The target is a DNA-binding response regulator of the OmpR family, from Alphaproteobacteria.

Target sequence: MPNIHLILVEDHADLRDSLMECLAQSGYDAVAAGSALEFYKLLASHRCDVAILDLGLPDEDGMSIVRYLRQEKPDTRIILCTARGTTADRIAGLRTGADLYLAKPVEYAELEAAIQSLSRRIGNAGENRSSRPDDDWVFHRQNLRLIAPNGLWAPLTTQECRFVGSFVAAGGSPVARTVLLDALGYADDESGHRSLNAVLVRLRTKVAHATDFALPVQAVRGQGYLAHQLRGA

Starting minibinder: SRARALFRALIVLIKLIDPNFDEEKYFSRLSGFSDEEIETLMMFLDKVLDAKNKEEKMEIVREFKEYLKKLFEEKNQ

Co-folded model of the target and the binder:
């Protein structure tokens, strides 16, 4: 179907070669880098629809790559596939905008399922730029649920429903921090901003654990937060 | 885009040689590279990768820092 361009970043040559063989056998257009330096050189000359990143690279923290991609290549989807599986590392990756975190050892079938899920959203490019409904996150207000594109779901508290509901109401536009503070009942001061951050951290963690997908909410500098591909039911 | 990826590659390489390089100052504040500037970034990357020893690499890093300083001043006038 659509020709999906992958860059695999893995510093161990044997594992890199094994994964590249699997990707090629599955029909992907993949290239590989053994370091962050090599990744950036490839990125200067190659299209990257999905980046598959090892967190523990020898020359740069893989989280710096995630931040770079979100800032410079916002349409690129990111799978973190790494042996560094501490809770802090997972939270940091999800906070910086990775789409999925897969702790090693990961089965290739799991990696391919992740690629296919993220690729469906990329493959909807054309005159109609909206994704298909089954590729969206769905907020079920009545049931207090947030449903990921894979059909798995996270239960929401009433407070989290007001948070998520603010994004649905904004209809794909950024939601200012002040709007989110008001929806949550927090003051627009340092304490209120810390409380908003705590809600976001907890929700991101819950959603990642329940669905294996990152919460589709990203910070937008100077504008607040933006939800991607989120609709109400 | 292409220029930003080349610039990032250079920053990664330079920090391996000079860990104290202030990447935040330059990377966050330089953009809008011309074709000539992109070729200059490519030339510096090739020079550092081709250098025979640490002394040559450090000299190339010094030259690149001077280039960034000049470029920063030009783009912020």
């Amino acid at each position: 179907m659509p020709n999906i361009h992958l860059i695999l970043v893995e510093d161990h040559a044997d594992l890199r070669d094994s994964l590249m063989e699997c990707l090629a056998q599955s029909g992907y257009d993949a290239v590989a880098a053994g370091s962050a330096l090599e990744f950036y050189k490839l990125l200067a000359s190659h299209r990257c629809d999905v980046a598959i990143l090892d967190l523990g690279l020898p020359d740069e923290d893989g989280m710096s790559i995630v931040r770079y991609l979100r800032q410079e290549k916002p349409d690129t989807r990111i799978i973190l596939c790494t042996a560094r599986g501490t809770t802090a590392d997972r939270i940091a990756g999800l906070r910086t905008g990775a789409d999925l975190y897969l702790a090693k050892p990961v089965e290739y079938a799991e990696l391919e399922a992740a690629i296919q899920s993220l690729s469906r959203r990329i493959g909807n490019a054309g005159e109609n730029r909206s994704s298909r409904p089954d590729d969206d996150w769905v907020f079920h207000r009545q049931n207090l649920r947030l449903i990921a594109p894979n059909g798995l779901w996270a239960p929401l508290t009433t407070q989290e429903c007001r948070f998520v509901g603010s994004f649905v109401a904004a209809g794909g536009s950024p939601v200012a921090r002040t709007v989110l503070l008001d929806a949550l009942g927090y003051a627009d001061d340092e304490s209120g901003h810390r409380s908003l951050n705590a809600v976001l951290v907890r929700l991101r963690t819950k959603v990642a654990h329940a669905t294996d997908f990152a919460l589709p909410v990203q910070a937008v500098r100077g504008q607040g937060y933006l939800a991607h591909q989120l609709r109400g039911a | 885009s292409r220029a930003r990826a080349l610039f990032r590659a250079l920053i990664v390489l330079i920090k391996l040689i000079d860990p104290n390089f202030d990447e935040e100052k330059y990377f966050s504040r330089l953009s809008g590279f011309s074709d000539e500037e992109i070729e200059t970034l490519m030339m510096f990357l090739d020079k550092v990768l081709d250098a025979k020893n640490k002394e040559e690499k450090m000299e190339i890093v010094r030259e690149f820092k001077e280039y960034l300083k000049k470029l920063f001043e030009e783009k912020n006038q």

Every structure and outcome below was computed, with designs judged at their predicted interface, and none was measured.

## Round 1

With K25L and S31E, the design ranked better and became the current lead. The starting binder had no reliable placement on the target, whereas this one did. Neither new loop residue made a lasting contact with the target, so any benefit was presumably indirect.

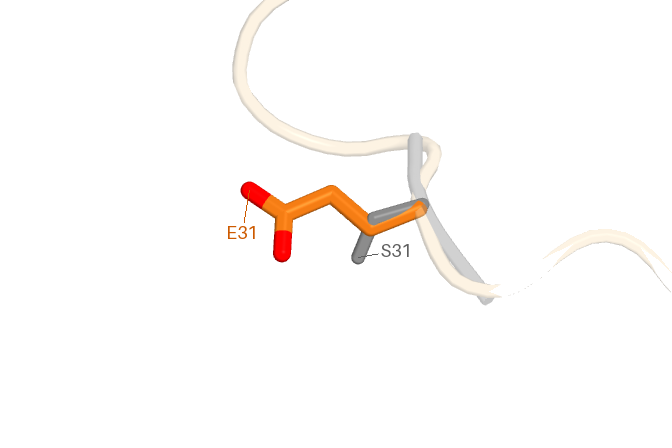
S31E, with no target residue near enough to draw; close-ups show old side chains in gray, new ones in orange and target residues in blue. Only one of the repeated predictions is pictured each time, with dashes for its possible hydrogen bonds; the discussion ignores those that don't recur across predictions.

## Round 2

A9L with F27R underperformed badly in silico. Binder A9, on helix 1, had grazed target L37 and Y40, while F27, in a loop, had rested against target Y68. The variant could not be placed with confidence. Leucine may have crowded a tight spot, or arginine may have been a poor substitute for aromatic packing.

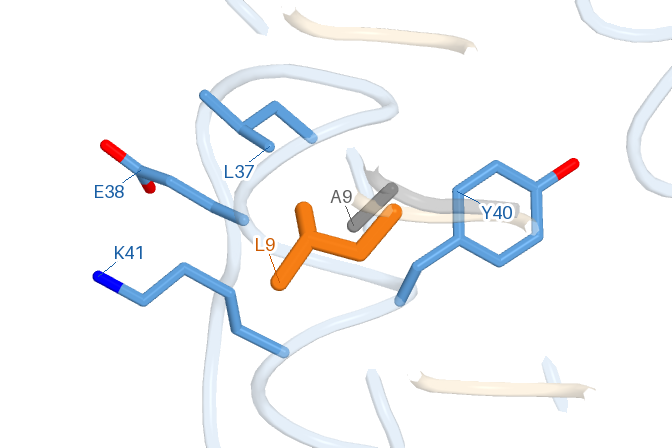
A9L overlaid on the earlier pose, near target L37, Y40 and K41.

## Round 3

Predicted affinity fell sharply with R8Q and L49W. Binder R8 had lain against target Y40 and Y68 and formed a salt bridge with E60, while L49, on helix 2, had touched target K41. No dependable pose remained. Glutamine cannot form that salt bridge and tryptophan adds considerable bulk, so either swap could have been responsible.

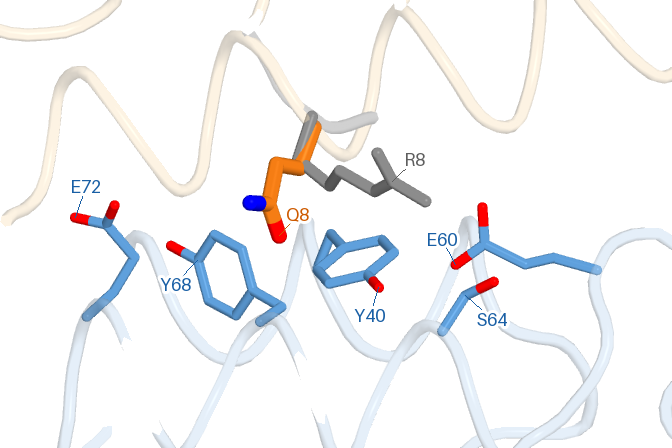
R8Q overlaid on the earlier pose, near target Y40, E60 and Y68.

## Round 4

A5F and L49E together outperformed the current lead in silico, and both were kept. Binder A5 had touched target L43 and A44, with a backbone hydrogen bond to Y68. F5 retained the first two contacts and packed against target Y68 and K73, suggesting room for an aromatic ring. Binder E49 turned a packing contact with target K41 into a salt bridge and also reached A219. Both swaps made chemical sense, but their contributions could not be separated.

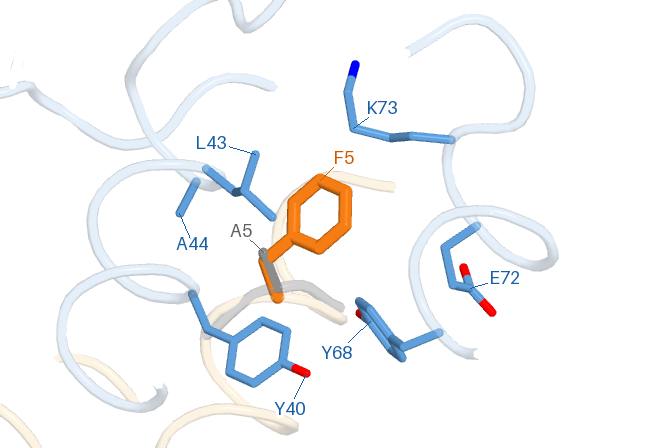
A5F among target L43, A44, Y68 and K73, with the old binder overlaid on the new pose.

## Round 5

R8S alone ranked far worse. The binder no longer had a credible pose, and this time a single swap accounted for it. Arginine offers a long stem that can lie against target Y40 and Y68, plus a positive tip to pair with E60. Serine supplies neither, which suggests that R8 anchored the interface.

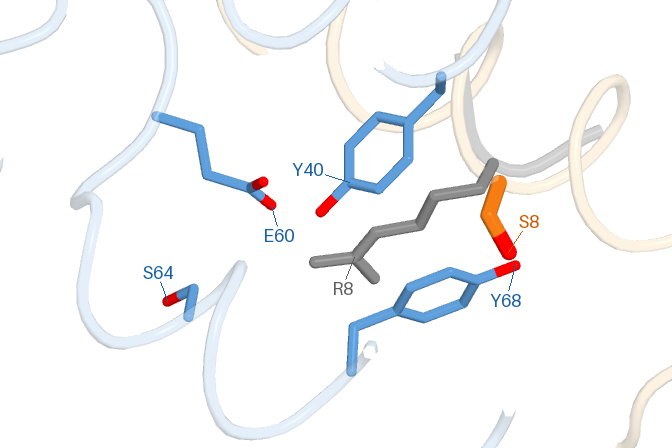
R8S overlaid on the earlier pose, near target Y40, E60, S64 and Y68.

## Round 6

Swapping in L16V and E49K brought a steep fall in predicted affinity. Binder L16, on helix 1, had leaned on target D59, and E49 had paired with target K41. The variant's placement was uncertain. Lysine facing lysine would replace attraction with repulsion, although the shorter reach of valine may also have mattered.

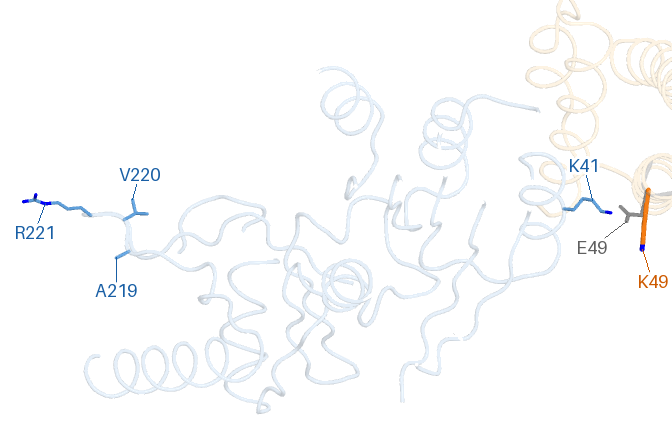
E49K beside target K41, A219, V220 and R221.

## Round 7

The variant carrying R2Y and L45R ranked much worse. Binder R2, at the start of helix 1, had contacted target A44 and F213, while L45, on helix 2, had met target K41. No convincing pose emerged. Tyrosine is less flexible than arginine, and R45 may have brought an unfavorable positive charge toward target K41.

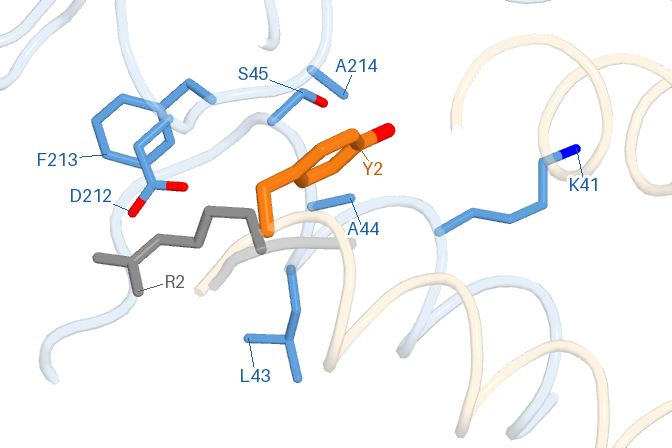
R2Y overlaid on the earlier pose, near target A44, D212 and F213.

## Round 8

Predicted affinity rose with V12L, N20G, E23I and G32M, and all four entered the current lead. Binder V12, on helix 1, had touched target Y40, D59 and E60. The longer leucine kept those neighbors and added A36 and L37, apparently filling the hydrophobic patch more fully. The other swaps lay in loop positions without stable target contacts before or after.

Elsewhere, binder L13 gained packing with target L37, and M43 with target N197 and L200. Binder A9 lost target L37, and F27 lost target Y68 and E72. V12L offered the most direct explanation, but it was not tested alone.

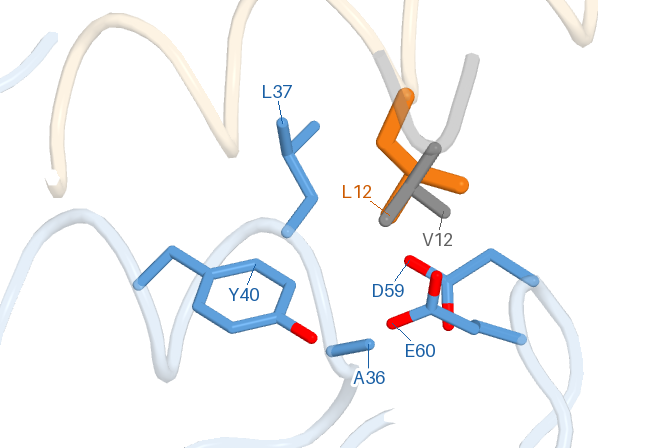
V12L among target A36, L37, Y40, D59 and E60.

## Round 9

On its own, L45V ranked better and was carried forward. Binder L45 had by then no persistent target contact, and valine only brushed target K41. Binder R8 also gained a hydrogen bond to target S64. The smaller side chain may have let the binder settle differently, though the local contacts explained little.

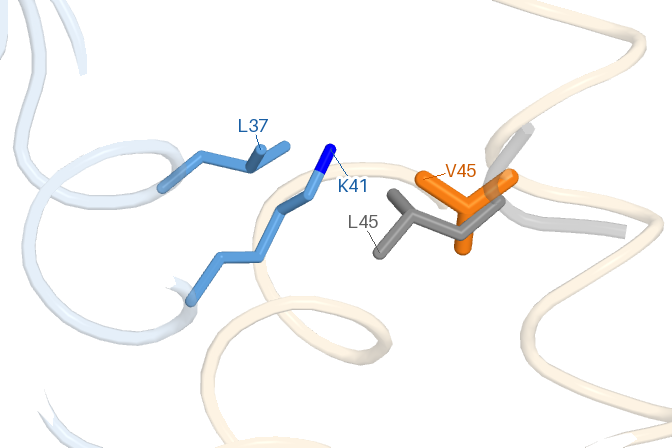
L45V near target L37 and K41.

## Round 10

R2W plus R8I underperformed by a wide margin in silico. In the current lead, binder R2 had formed a salt bridge with target D212 and packed against A44, A208, F213 and A214. Binder R8 had engaged target Y40, E60, S64 and Y68. The hydrophobic replacements could supply neither salt bridge, and the pose became unreliable. Given round 5, losing R8 may have been enough.

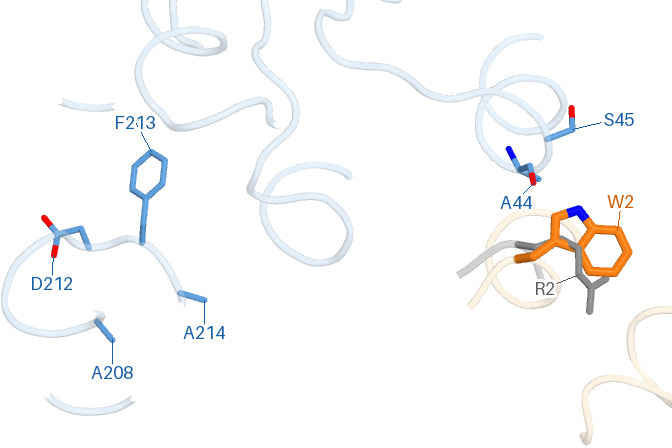
R2W near target A44, A208, D212, F213 and A214.

## Round 11

With L10P and L12Q, predicted affinity dropped a long way. Binder L10 had no regular target partner, but L12 had nestled against target A36, L37, Y40 and E60. The variant lacked a trustworthy pose. Proline can disrupt a helix even from a position outside the interface, while glutamine would bring a polar group into a largely hydrophobic contact.

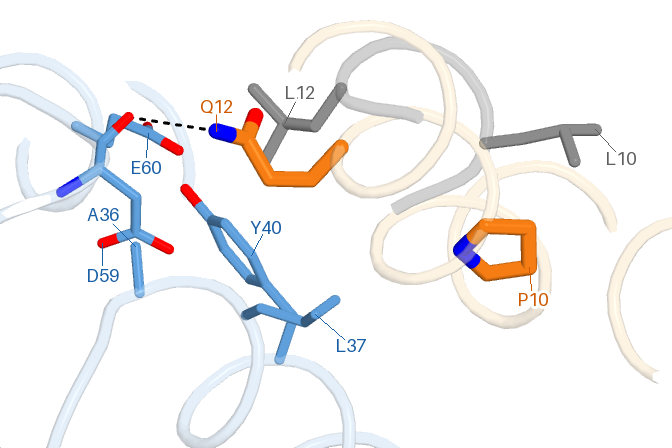
L12Q and L10P, with target A36, L37, Y40, D59 and E60.

## Round 12

The pair L12F and L13Q ranked far below the current lead. Both binder leucines had touched target L37, with L12 also covering A36, Y40 and E60. Without them, the binder's position was uncertain. The rigid phenylalanine ring may have fitted poorly where leucine had sat, or the polar glutamine may have weakened the neighboring packing.

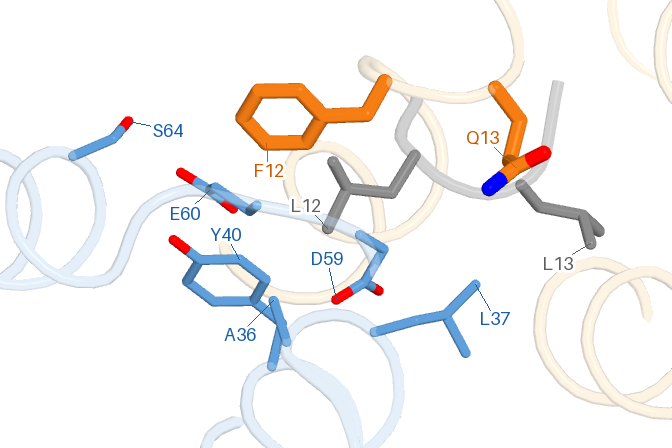
L12F and L13Q, with target A36, L37, Y40, D59 and E60.

## Round 13

A large fall in predicted affinity followed D35S and V45D. Both positions lay on binder helix 2 and had made only glancing contacts, D35 with target T205, A208 and H209, and V45 with target K41. Those contacts hardly explained why no reliable pose remained. Aspartate might seem a good partner for target K41, but it favors helices poorly and is costly to bury.

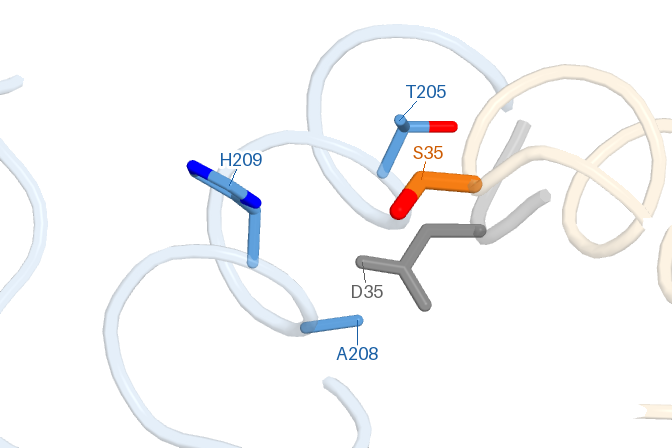
D35S overlaid on the earlier pose, near target T205, A208 and H209.

## Round 14

S34T and K47R outperformed the current lead in silico and were retained. Binder position 34, in a loop, stayed clear of the target, and R47, on helix 2, skimmed target N197 just as lysine had.

The contacts changed farther away. Binder R2 gained hydrogen bonds to the backbone of target L43 and H46, and R4 to the backbone of target E72. Meanwhile R2 lost packing with target A208 and A214, and binder F5 with target Y40. The new bonds may have helped, but how these conservative swaps produced them was unclear.

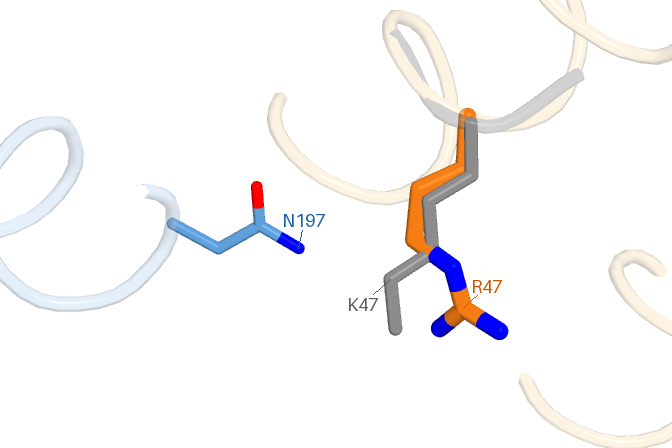
K47R beside target N197.

## Round 15

The design with L16N and E49D ranked far worse. Binder N16 lost leucine's contact with target D59. Binder D49 preserved the salt bridge to target K41 but, being shorter than glutamate, no longer reached L37. Binder F5 gained packing with target Y40 and E72, while the hydrogen bonds gained in round 14 disappeared. Keeping the charge pair was not enough to protect this variant.

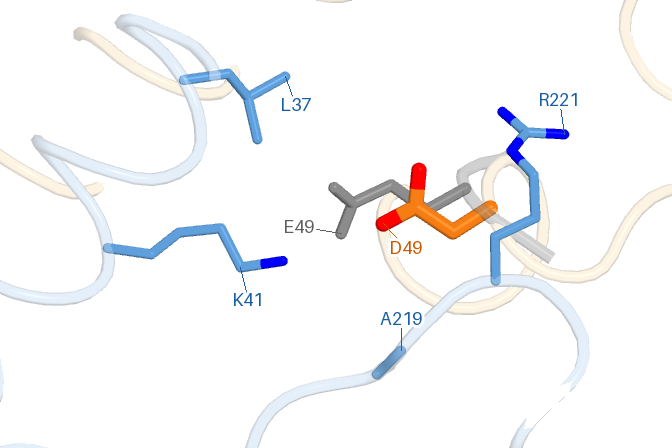
E49D near target L37, K41, A219 and R221.

## Round 16

S1K with F5W underperformed heavily in silico. At the binder's tip, K1 grazed target D212 as serine had. Binder W5 kept phenylalanine's contacts with target L43, A44, Y68 and K73 and added Y40, L69 and E72. However, binder R2 and R4 again lost their hydrogen bonds to the target backbone. The larger ring may have displaced the start of helix 1, so broader contact need not mean a better fit.

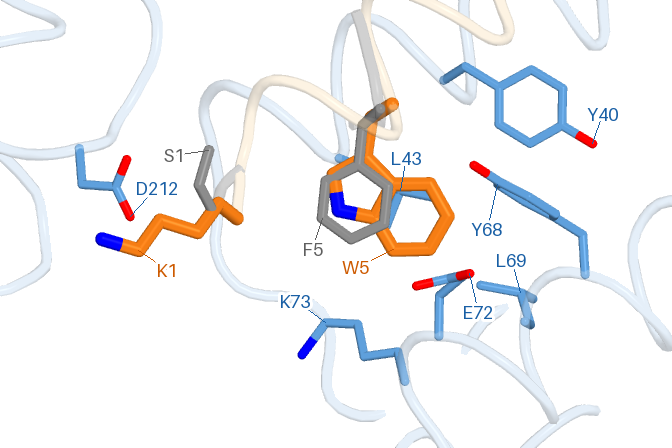
F5W and S1K, with target Y40, L43, Y68, E72, K73 and D212.

## What the predictions favor

The best design came from round 14. It ranked far better than the start and had a confidently predicted interface.

Final minibinder: SRARFLFRALILLIKLIDPGFDIELYFSRLEMFTDEEIETLMMFVDRVEDAKNKEEKMEIVREFKEYLKKLFEEKNQ

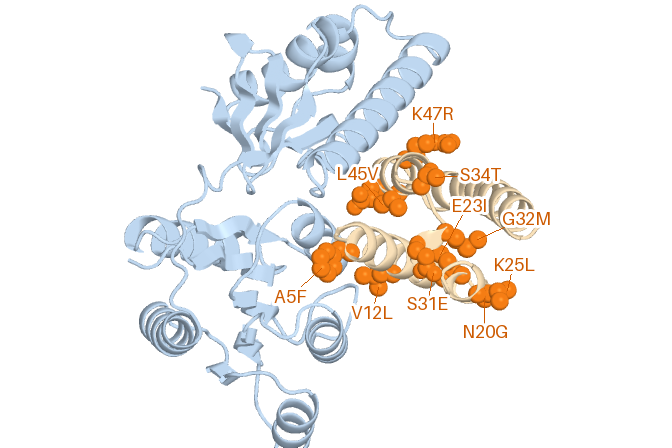
The final complex, with the target pale blue, the binder pale orange and side chains that differ from the start as orange spheres.

On binder helix 1, the predictions most clearly favor arginine at position 8, packing against target Y40 and Y68, hydrogen bonding to Y40 and pairing with E60. They also favor phenylalanine at 5, against target L43, A44, Y68 and K73, and leucines at 12, 13 and 16, along the surface formed by target A36, L37, Y40 and D59. Binder R2 and R4 add hydrogen bonds to the target backbone.

On binder helix 2, the predictions favor glutamate at 49, opposite target K41, and valine over leucine at 45. In the final model, binder M43 packed against target N197, L200 and V201, D46 paired with target R204 and hydrogen bonded to Y225, and D50 bonded to the backbone of target G222. These last positions were never varied, so their preferences remain untested.

Above all, the predictions argue against replacing binder R8. More tentatively, because these swaps came in pairs, they disfavor tryptophan at binder position 5, aromatics at 2 or 12, proline within helix 1, polar residues in place of the interface leucines, charge at 45, and a positive or shortened side chain at 49.